The surface this antibody Fv covered on Caenorhabditis elegans vitellogenin-1 (vit-1) was a stretch of strands bearing hydrophobic side chains, bordered by loops rich in charged residues.

Target: SVCKVQKNQIRTFDDVLYNTPLTTCYSLIAKDCSEEPTFAVLSKKTEKNSEEMIIKVIRGEQEIVAQLQNEEIRVKVDGKKILSEDYSAHQIERLGESDIVIELPEGEVRFDGYTIKTQLPSYSRKNQLCGLCGNNDDESTNEFYTSDNTETKDIEEFHRSYLLKNEECE

Starting Fv: VH: EVQLVQSGAEVKKPGSSVKVSCKASGGTFSSYAISWVRQAPGQGLEWMGVIIPIFGKANYAQKFQGRVTITADESTSTAYMELSSLRSEDTAVYYCARGPSYRTTFDYWGQGTLVTVSS VL: NFMLTQPHSVSESPGKTVTISCTRSSGSIASDYVQWYQQRPGSAPTTVIYEDDQRPSGVPDRFSGSIDSSSNSASLTISGLKTEDEADYYCQSYDSSNHYWVFGGGTKLTVL

Co-folded model of the target and the binder:
Amino acid sequence: SVCKVQKNQIRTFDDVLYNTPLTTCYSLIAKDCSEEPTFAVLSKKTEKNSEEMIIKVIRGEQEIVAQLQNEEIRVKVDGKKILSEDYSAHQIERLGESDIVIELPEGEVRFDGYTIKTQLPSYSRKNQLCGLCGNNDDESTNEFYTSDNTETKDIEEFHRSYLLKNEECE
Amino acid sequence: EVQLVQSGAEVKKPGSSVKVSCKASGGTFSSYAISWVRQAPGQGLEWMGVIIPIFGKANYAQKFQGRVTITADESTSTAYMELSSLRSEDTAVYYCARGPSYRTTFDYWGQGTLVTVSS
Amino acid sequence: NFMLTQPHSVSESPGKTVTISCTRSSGSIASDYVQWYQQRPGSAPTTVIYEDDQRPSGVPDRFSGSIDSSSNSASLTISGLKTEDEADYYCQSYDSSNHYWVFGGGTKLTVL
């Protein structure tokens, strides 16, 4: 299953396409919401009117933040900038000047500054995923589950429940 | 402005547990790392563990593994630290502190919570 | 794992310069960033240096940090010492092998 985020749109793990204008506040893209979480993927826009994003991936005891800087991907692991020759030591693969793959325990995240692709096994963590990418339950319905696990058909309510709003972002 | 406000002082008996809260306001909570640090009377600072609330799984210092549980409630912007099987040497001021990631400096600290363990 | 060793106390006169050392017991001091915290009596700590030598907004430039690889230590230097600088100072670094923060034992600065 693949979830794709680009150009203010998300195609979920269950192949549902909808508009989600990300903001300069982080939103939860996808997360293992089991009792033993193994990963979380968050993203925000670099600027209000930009299609360029910053990604934050939490996996196990590591946090990876990546963004384009001067047309090259800049990666920080746990707050420290790392160079591309050190990527493999952190289970990160550089595919091009601005294109990387970040390994997950059972999948991967591909990011190029403008597109986030989260790929997970089809049956992995069925009904245990949460975030804007949905729960990966093989249902292509118009119903979504908010961050408090409430079923809704209101896409604005769904978006808001995963938005990490604060006074320093919009 | 960012504030971390902790629950009040507690007096506990040996063998019991304590749960200290840390409520954040005025800034980012869910995607930041919230650490717990304690300071025994006349002693230095000791890191206990950390959580990024949106992730929900805490990492603990080895010394406290098995006795400490760190959790977070995103709906109330509150982190918790529970320390079990209390001993007199657990008497300390317990601080919460925030930073943007696991290994970055703490940019804001709570006011501290005194926990006294006496028989 | 490693320890960070600081002098127990230091003292100096107003207007002078004091340096507080922070020596790492094993592995290189340069392996991870060093932070410095100031704690006045009865108060929570505050950051005065992060990432070895950076000052947070609001911290005077008379506070500086440095790394000395030959002695495997970090230093906090306070020039133009003021009575308000009287506090406890802690260094801190991350133990990447064991995944936890290490604090130094703390240094009490007295301004005479």

All structures and binding effects here came from computation, not measurement. Numbering is sequential along each chain rather than by an antibody scheme, and binder residues are marked heavy or light.

At the start, heavy I52, I54 and F55 covered the patch around target L42 and I58. CDR-H3 lay against target E61, E63 and D78, while heavy T28 hydrogen-bonded to target N166.

### Trial 1

Note on heavy S31->T + heavy A33->V + heavy S101->N + light D53->Y: predicted binding went up, making this the current lead. Heavy T31, one methyl larger than serine, packed against target L42, K56 and I58 and still hydrogen-bonded to that lysine. Heavy N101 added a hydrogen bond to the backbone of target D78. The other two sites made no stable contact. The pose also shifted, so credit could not be assigned.

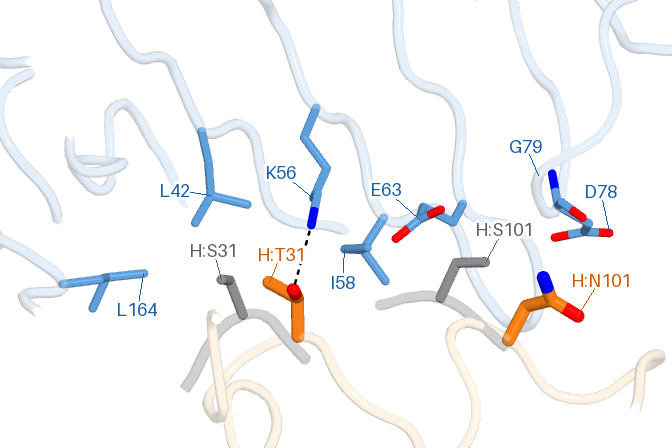
Heavy S31->T and S101->N near target L42, K56, I58 and D78, with old side chains gray, new ones orange and target residues blue. Dashes in these pictures mark polar contacts in a single prediction; only those that persist from model to model count as bonds in the text.

### Trial 2

Re: heavy T31->W + heavy I54->H + heavy P100->T, the variant was predicted to bind far more loosely. Heavy T31 and I54 had both rested on target L42, while heavy P100 only grazed target E63. No reliable pose emerged, so crowding by tryptophan or lost hydrophobic packing were only guesses.

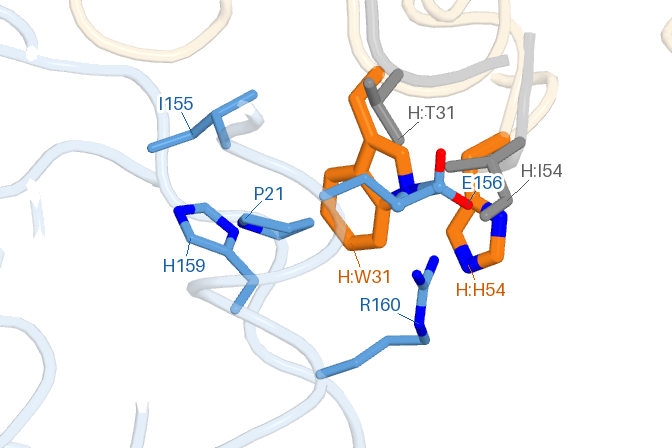
Heavy T31->W and I54->H, with the old binder overlaid on the new pose, near target P21, I155 and H159.

### Trial 3

Against the current lead, heavy V33->I + light D32->N + light Y33->F lost heavily on predicted affinity. Of the three original residues, only light Y33 had reached the target, brushing its K80. The variant could not be placed confidently, and the contacts did not explain such a cost for conservative changes.

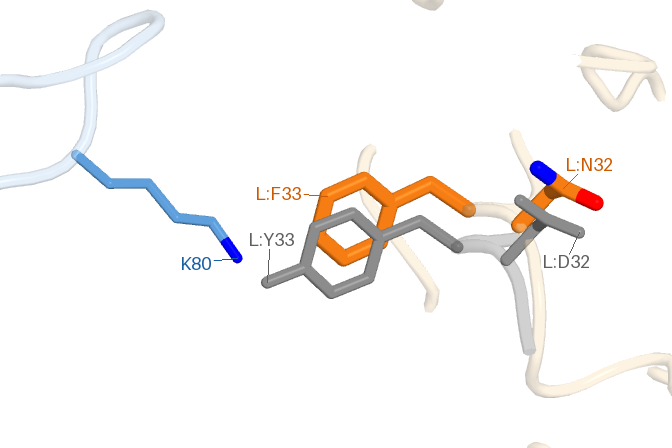
Light Y33->F and D32->N beside target K80.

### Trial 4

Note on heavy I52->R + heavy G99->S + heavy T105->A: modelled binding rose, and all three were carried forward. Heavy I52 had been skimming target G60, whereas arginine packed against target I58, plausibly helped by its longer reach. Heavy positions 99 and 105 had no lasting contact before or after, though they may have influenced loop shape.

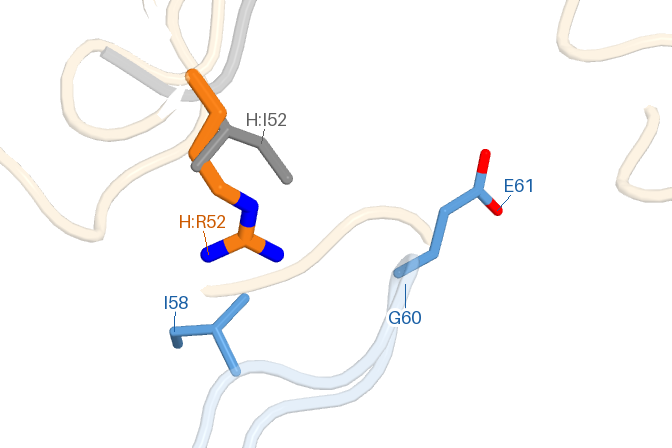
Heavy I52->R near target I58, G60 and E61.

### Trial 5

Re: heavy T31->Y + heavy R52->H + heavy F55->W + heavy N101->Y, computed binding was much looser. Heavy T31, R52 and F55 had converged on target I58, and heavy N101 had touched target D78. The new rings may have overfilled the site, but there was no trustworthy pose to check.

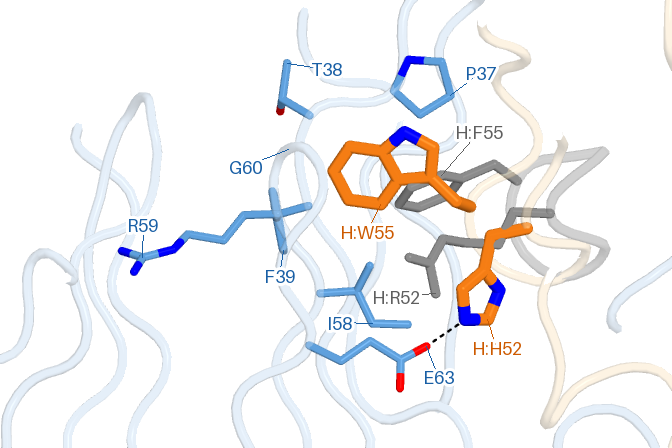
Heavy F55->W and R52->H near target P37, F39, I58 and E63.

### Trial 6

Against the current lead, heavy G26->N + heavy R52->Y + heavy P100->N + light Y33->Q + light Y94->N fell far behind in predicted affinity. Heavy G26, light Y33 and light Y94 had hydrogen-bonded to target E167, K80 and E61 respectively. The variant's pose was uncertain, and no single mutation could be blamed.

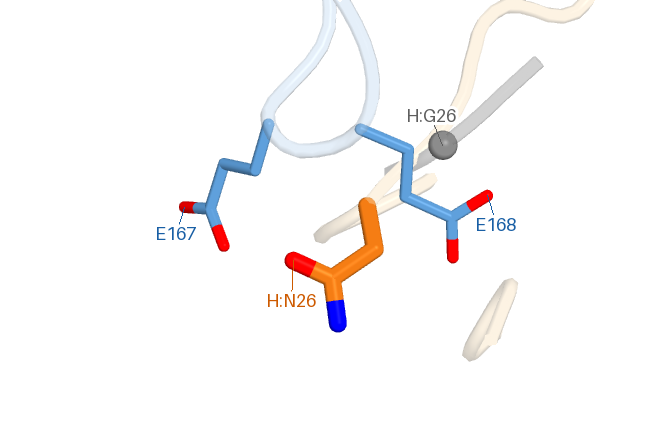
Heavy G26->N near target E167 and E168, with the old binder overlaid on the new pose.

### Trial 7

Note on heavy P100->R: predicted binding went down. Where proline had hardly touched target E63, arginine formed a salt bridge with it and also packed against target D78. However, heavy G26, S30 and T31 lost contacts with target E167, L164 and I58 respectively. The local gain apparently did not repay the disturbance to CDR-H1.

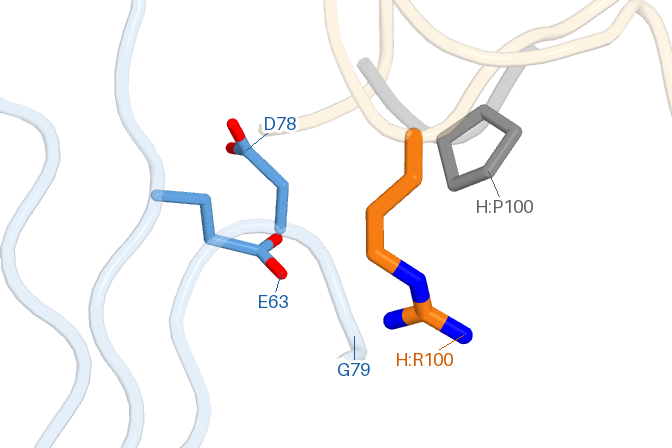
Heavy P100->R near target E63, D78 and G79.

### Trial 8

Re: heavy T31->I + heavy K57->R, the variant was expected to bind about as tightly as the current lead, which stayed. Heavy I31 kept packing against target K56 and I58 but lost the hydrogen bond and the contact with target L42. Heavy R57 preserved the salt bridge to target E36, suggesting that either positive side chain could serve.

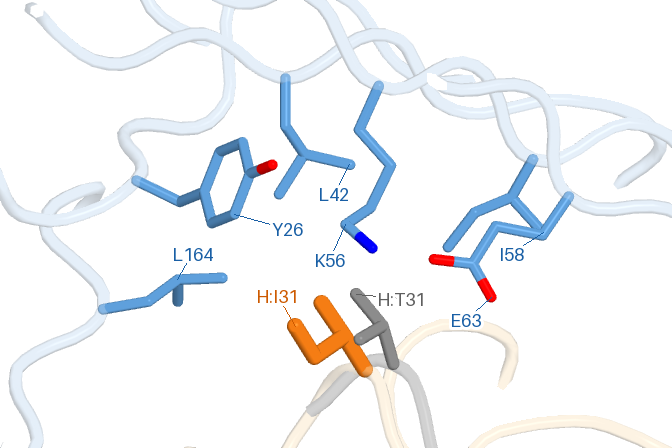
Heavy T31->I near target L42, K56 and I58.

### Trial 9

Against the current lead, heavy T31->I + light Y53->N + light Q54->E + light S96->Y + light Y100->G won slightly on predicted affinity and took its place. Heavy I31 packed as in trial 8, and none of the light sites held a steady contact. Elsewhere, heavy R52 gained a salt bridge to target E63 and heavy T28 a hydrogen bond to target N166, so the benefit may have been indirect.

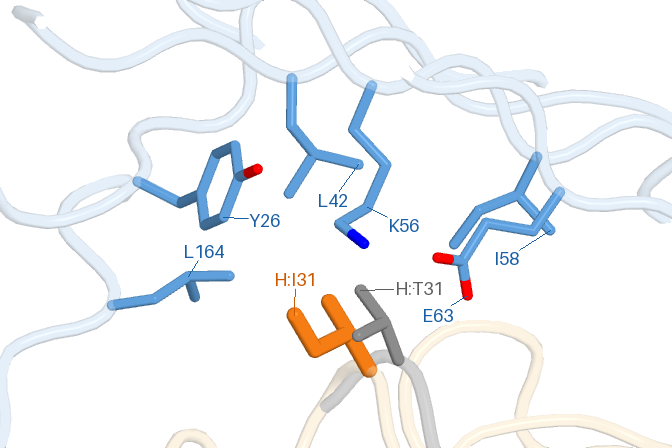
Heavy T31->I among target K56, I58, E63 and L164.

### Trial 10

Note on heavy K57->Y: computed binding dropped. Lysine had paired with target E36, while tyrosine found no stable partner, and the bridge from heavy R52 to target E63 also disappeared. This acidic loop probably favored a positive charge opposite it.

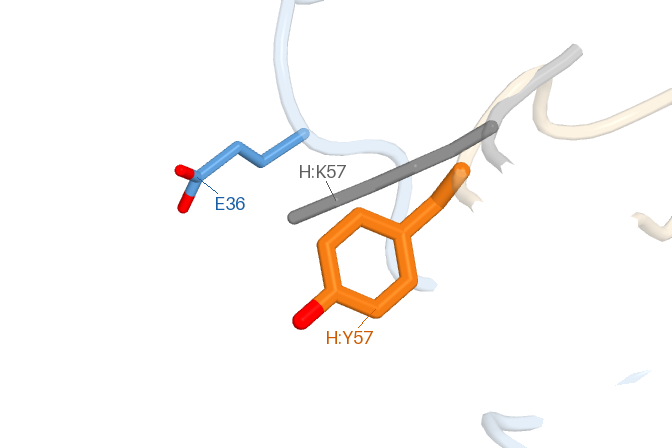
Heavy K57->Y beside target E36.

### Trial 11

Re: heavy T28->F, the modelled grip was far looser. Phenylalanine lay against target Y26, L164 and N166 but could not reproduce threonine's hydrogen bond to that asparagine. Heavy R52, I54 and K57 lost contacts too. Extra packing seemingly could not make up for the missing hydroxyl.

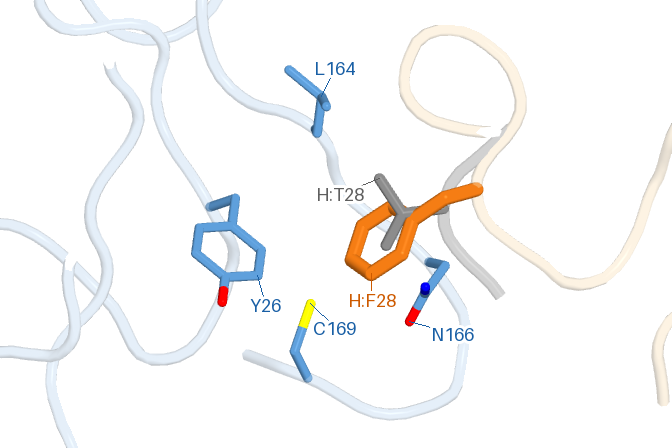
Heavy T28->F near target Y26, L164 and N166.

### Trial 12

Against the current lead, heavy T28->Y + heavy I31->L + heavy A105->P + light Y96->R + light N98->L won on predicted affinity and was adopted. Heavy Y28 packed much as phenylalanine had, but also hydrogen-bonded to target N166 and the backbone of target Y26. Heavy L31 traded target I58 for target L42 and L164, both suitable hydrophobic partners. The other sites made no persistent contact, and no mutation's share was isolated.

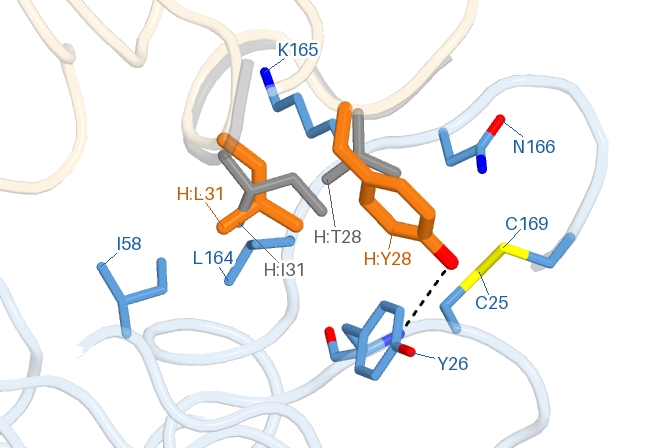
Heavy T28->Y and I31->L near target Y26, I58, L164 and N166.

### Trial 13

Note on heavy P100->E + heavy Y108->S: predicted binding went up, and both were kept. Glutamate replaced proline's glancing contact with a like charge near target E63, normally a liability, and heavy position 108 had no stable contact either way. Heavy N101 regained its hydrogen bond to the backbone of target D78, perhaps through a change in loop shape, but the contacts explained little.

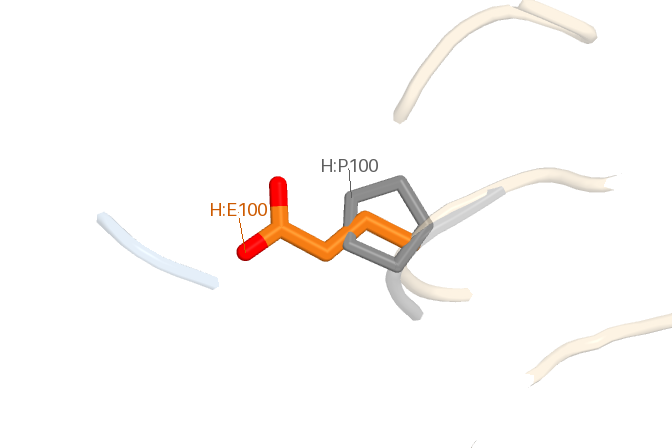
Heavy P100->E, with no target residue close enough to draw.

### Trial 14

Re: heavy R52->Y, the variant was computed to bind far more loosely. Tyrosine still leaned on target I58 but lost the salt bridge to target E63, and heavy K57 lost its bridge to target E36. By this stage, the arginine's charge probably mattered beyond its packing.

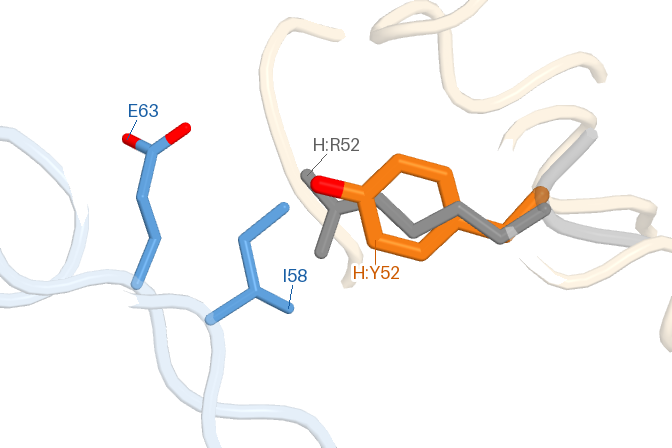
Heavy R52->Y beside target I58 and E63.

### Trial 15

Against the current lead, heavy Y28->T roughly tied on predicted affinity and was not kept. Threonine gave up contacts with target Y26 and C169, but still touched target L164 and hydrogen-bonded to target N166. The ring therefore looked dispensable, and it may not have driven the gain in trial 12.

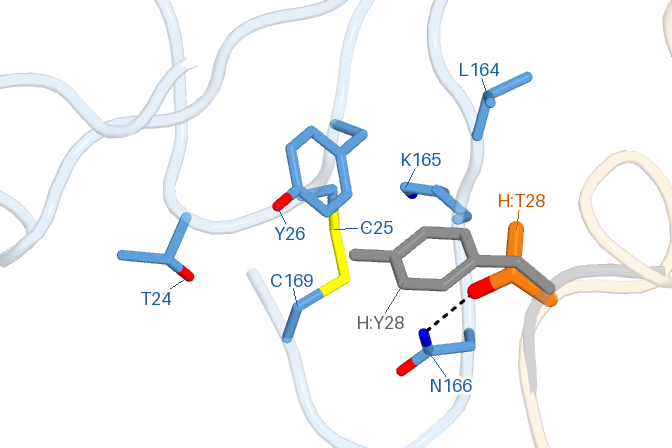
Heavy Y28->T near target Y26, L164, N166 and C169.

### What the predictions favored

The best design came from trial 13, with far better predicted binding than the start and a confidently modelled interface.

Final Fv: VH: EVQLVQSGAEVKKPGSSVKVSCKASGGYFSLYVISWVRQAPGQGLEWMGVIRPIFGKANYAQKFQGRVTITADESTSTAYMELSSLRSEDTAVYYCARSENYRTPFDSWGQGTLVTVSS VL: NFMLTQPHSVSESPGKTVTISCTRSSGSIASDYVQWYQQRPGSAPTTVIYEDNERPSGVPDRFSGSIDSSSNSASLTISGLKTEDEADYYCQSYDRSLHGWVFGGGTKLTVL

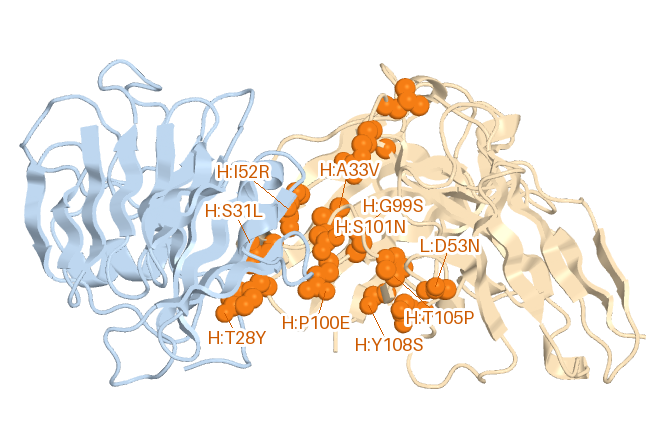
The whole final complex, with the target pale blue, the binder pale orange and side chains that differ from the start as orange spheres.

The predictions favored a hydrophobic center, with heavy L31 and I54 on target L42 and heavy F55 against target P37, F39 and I58. Heavy position 31 accepted threonine, isoleucine or leucine. Around that center they favored positive charges at heavy 52 and 57, facing target E63 and E36, and a hydroxyl-bearing threonine or tyrosine at heavy 28. Polar contacts completed the rim, though none was tested alone: heavy N101 with target D78, light Y94 and H99 with target E61, and light E51 with target K80.

They disfavored tyrosine at heavy 52 or 57, phenylalanine at heavy 28, several new rings in the center at once, and arginine at heavy 100, even though it made a salt bridge.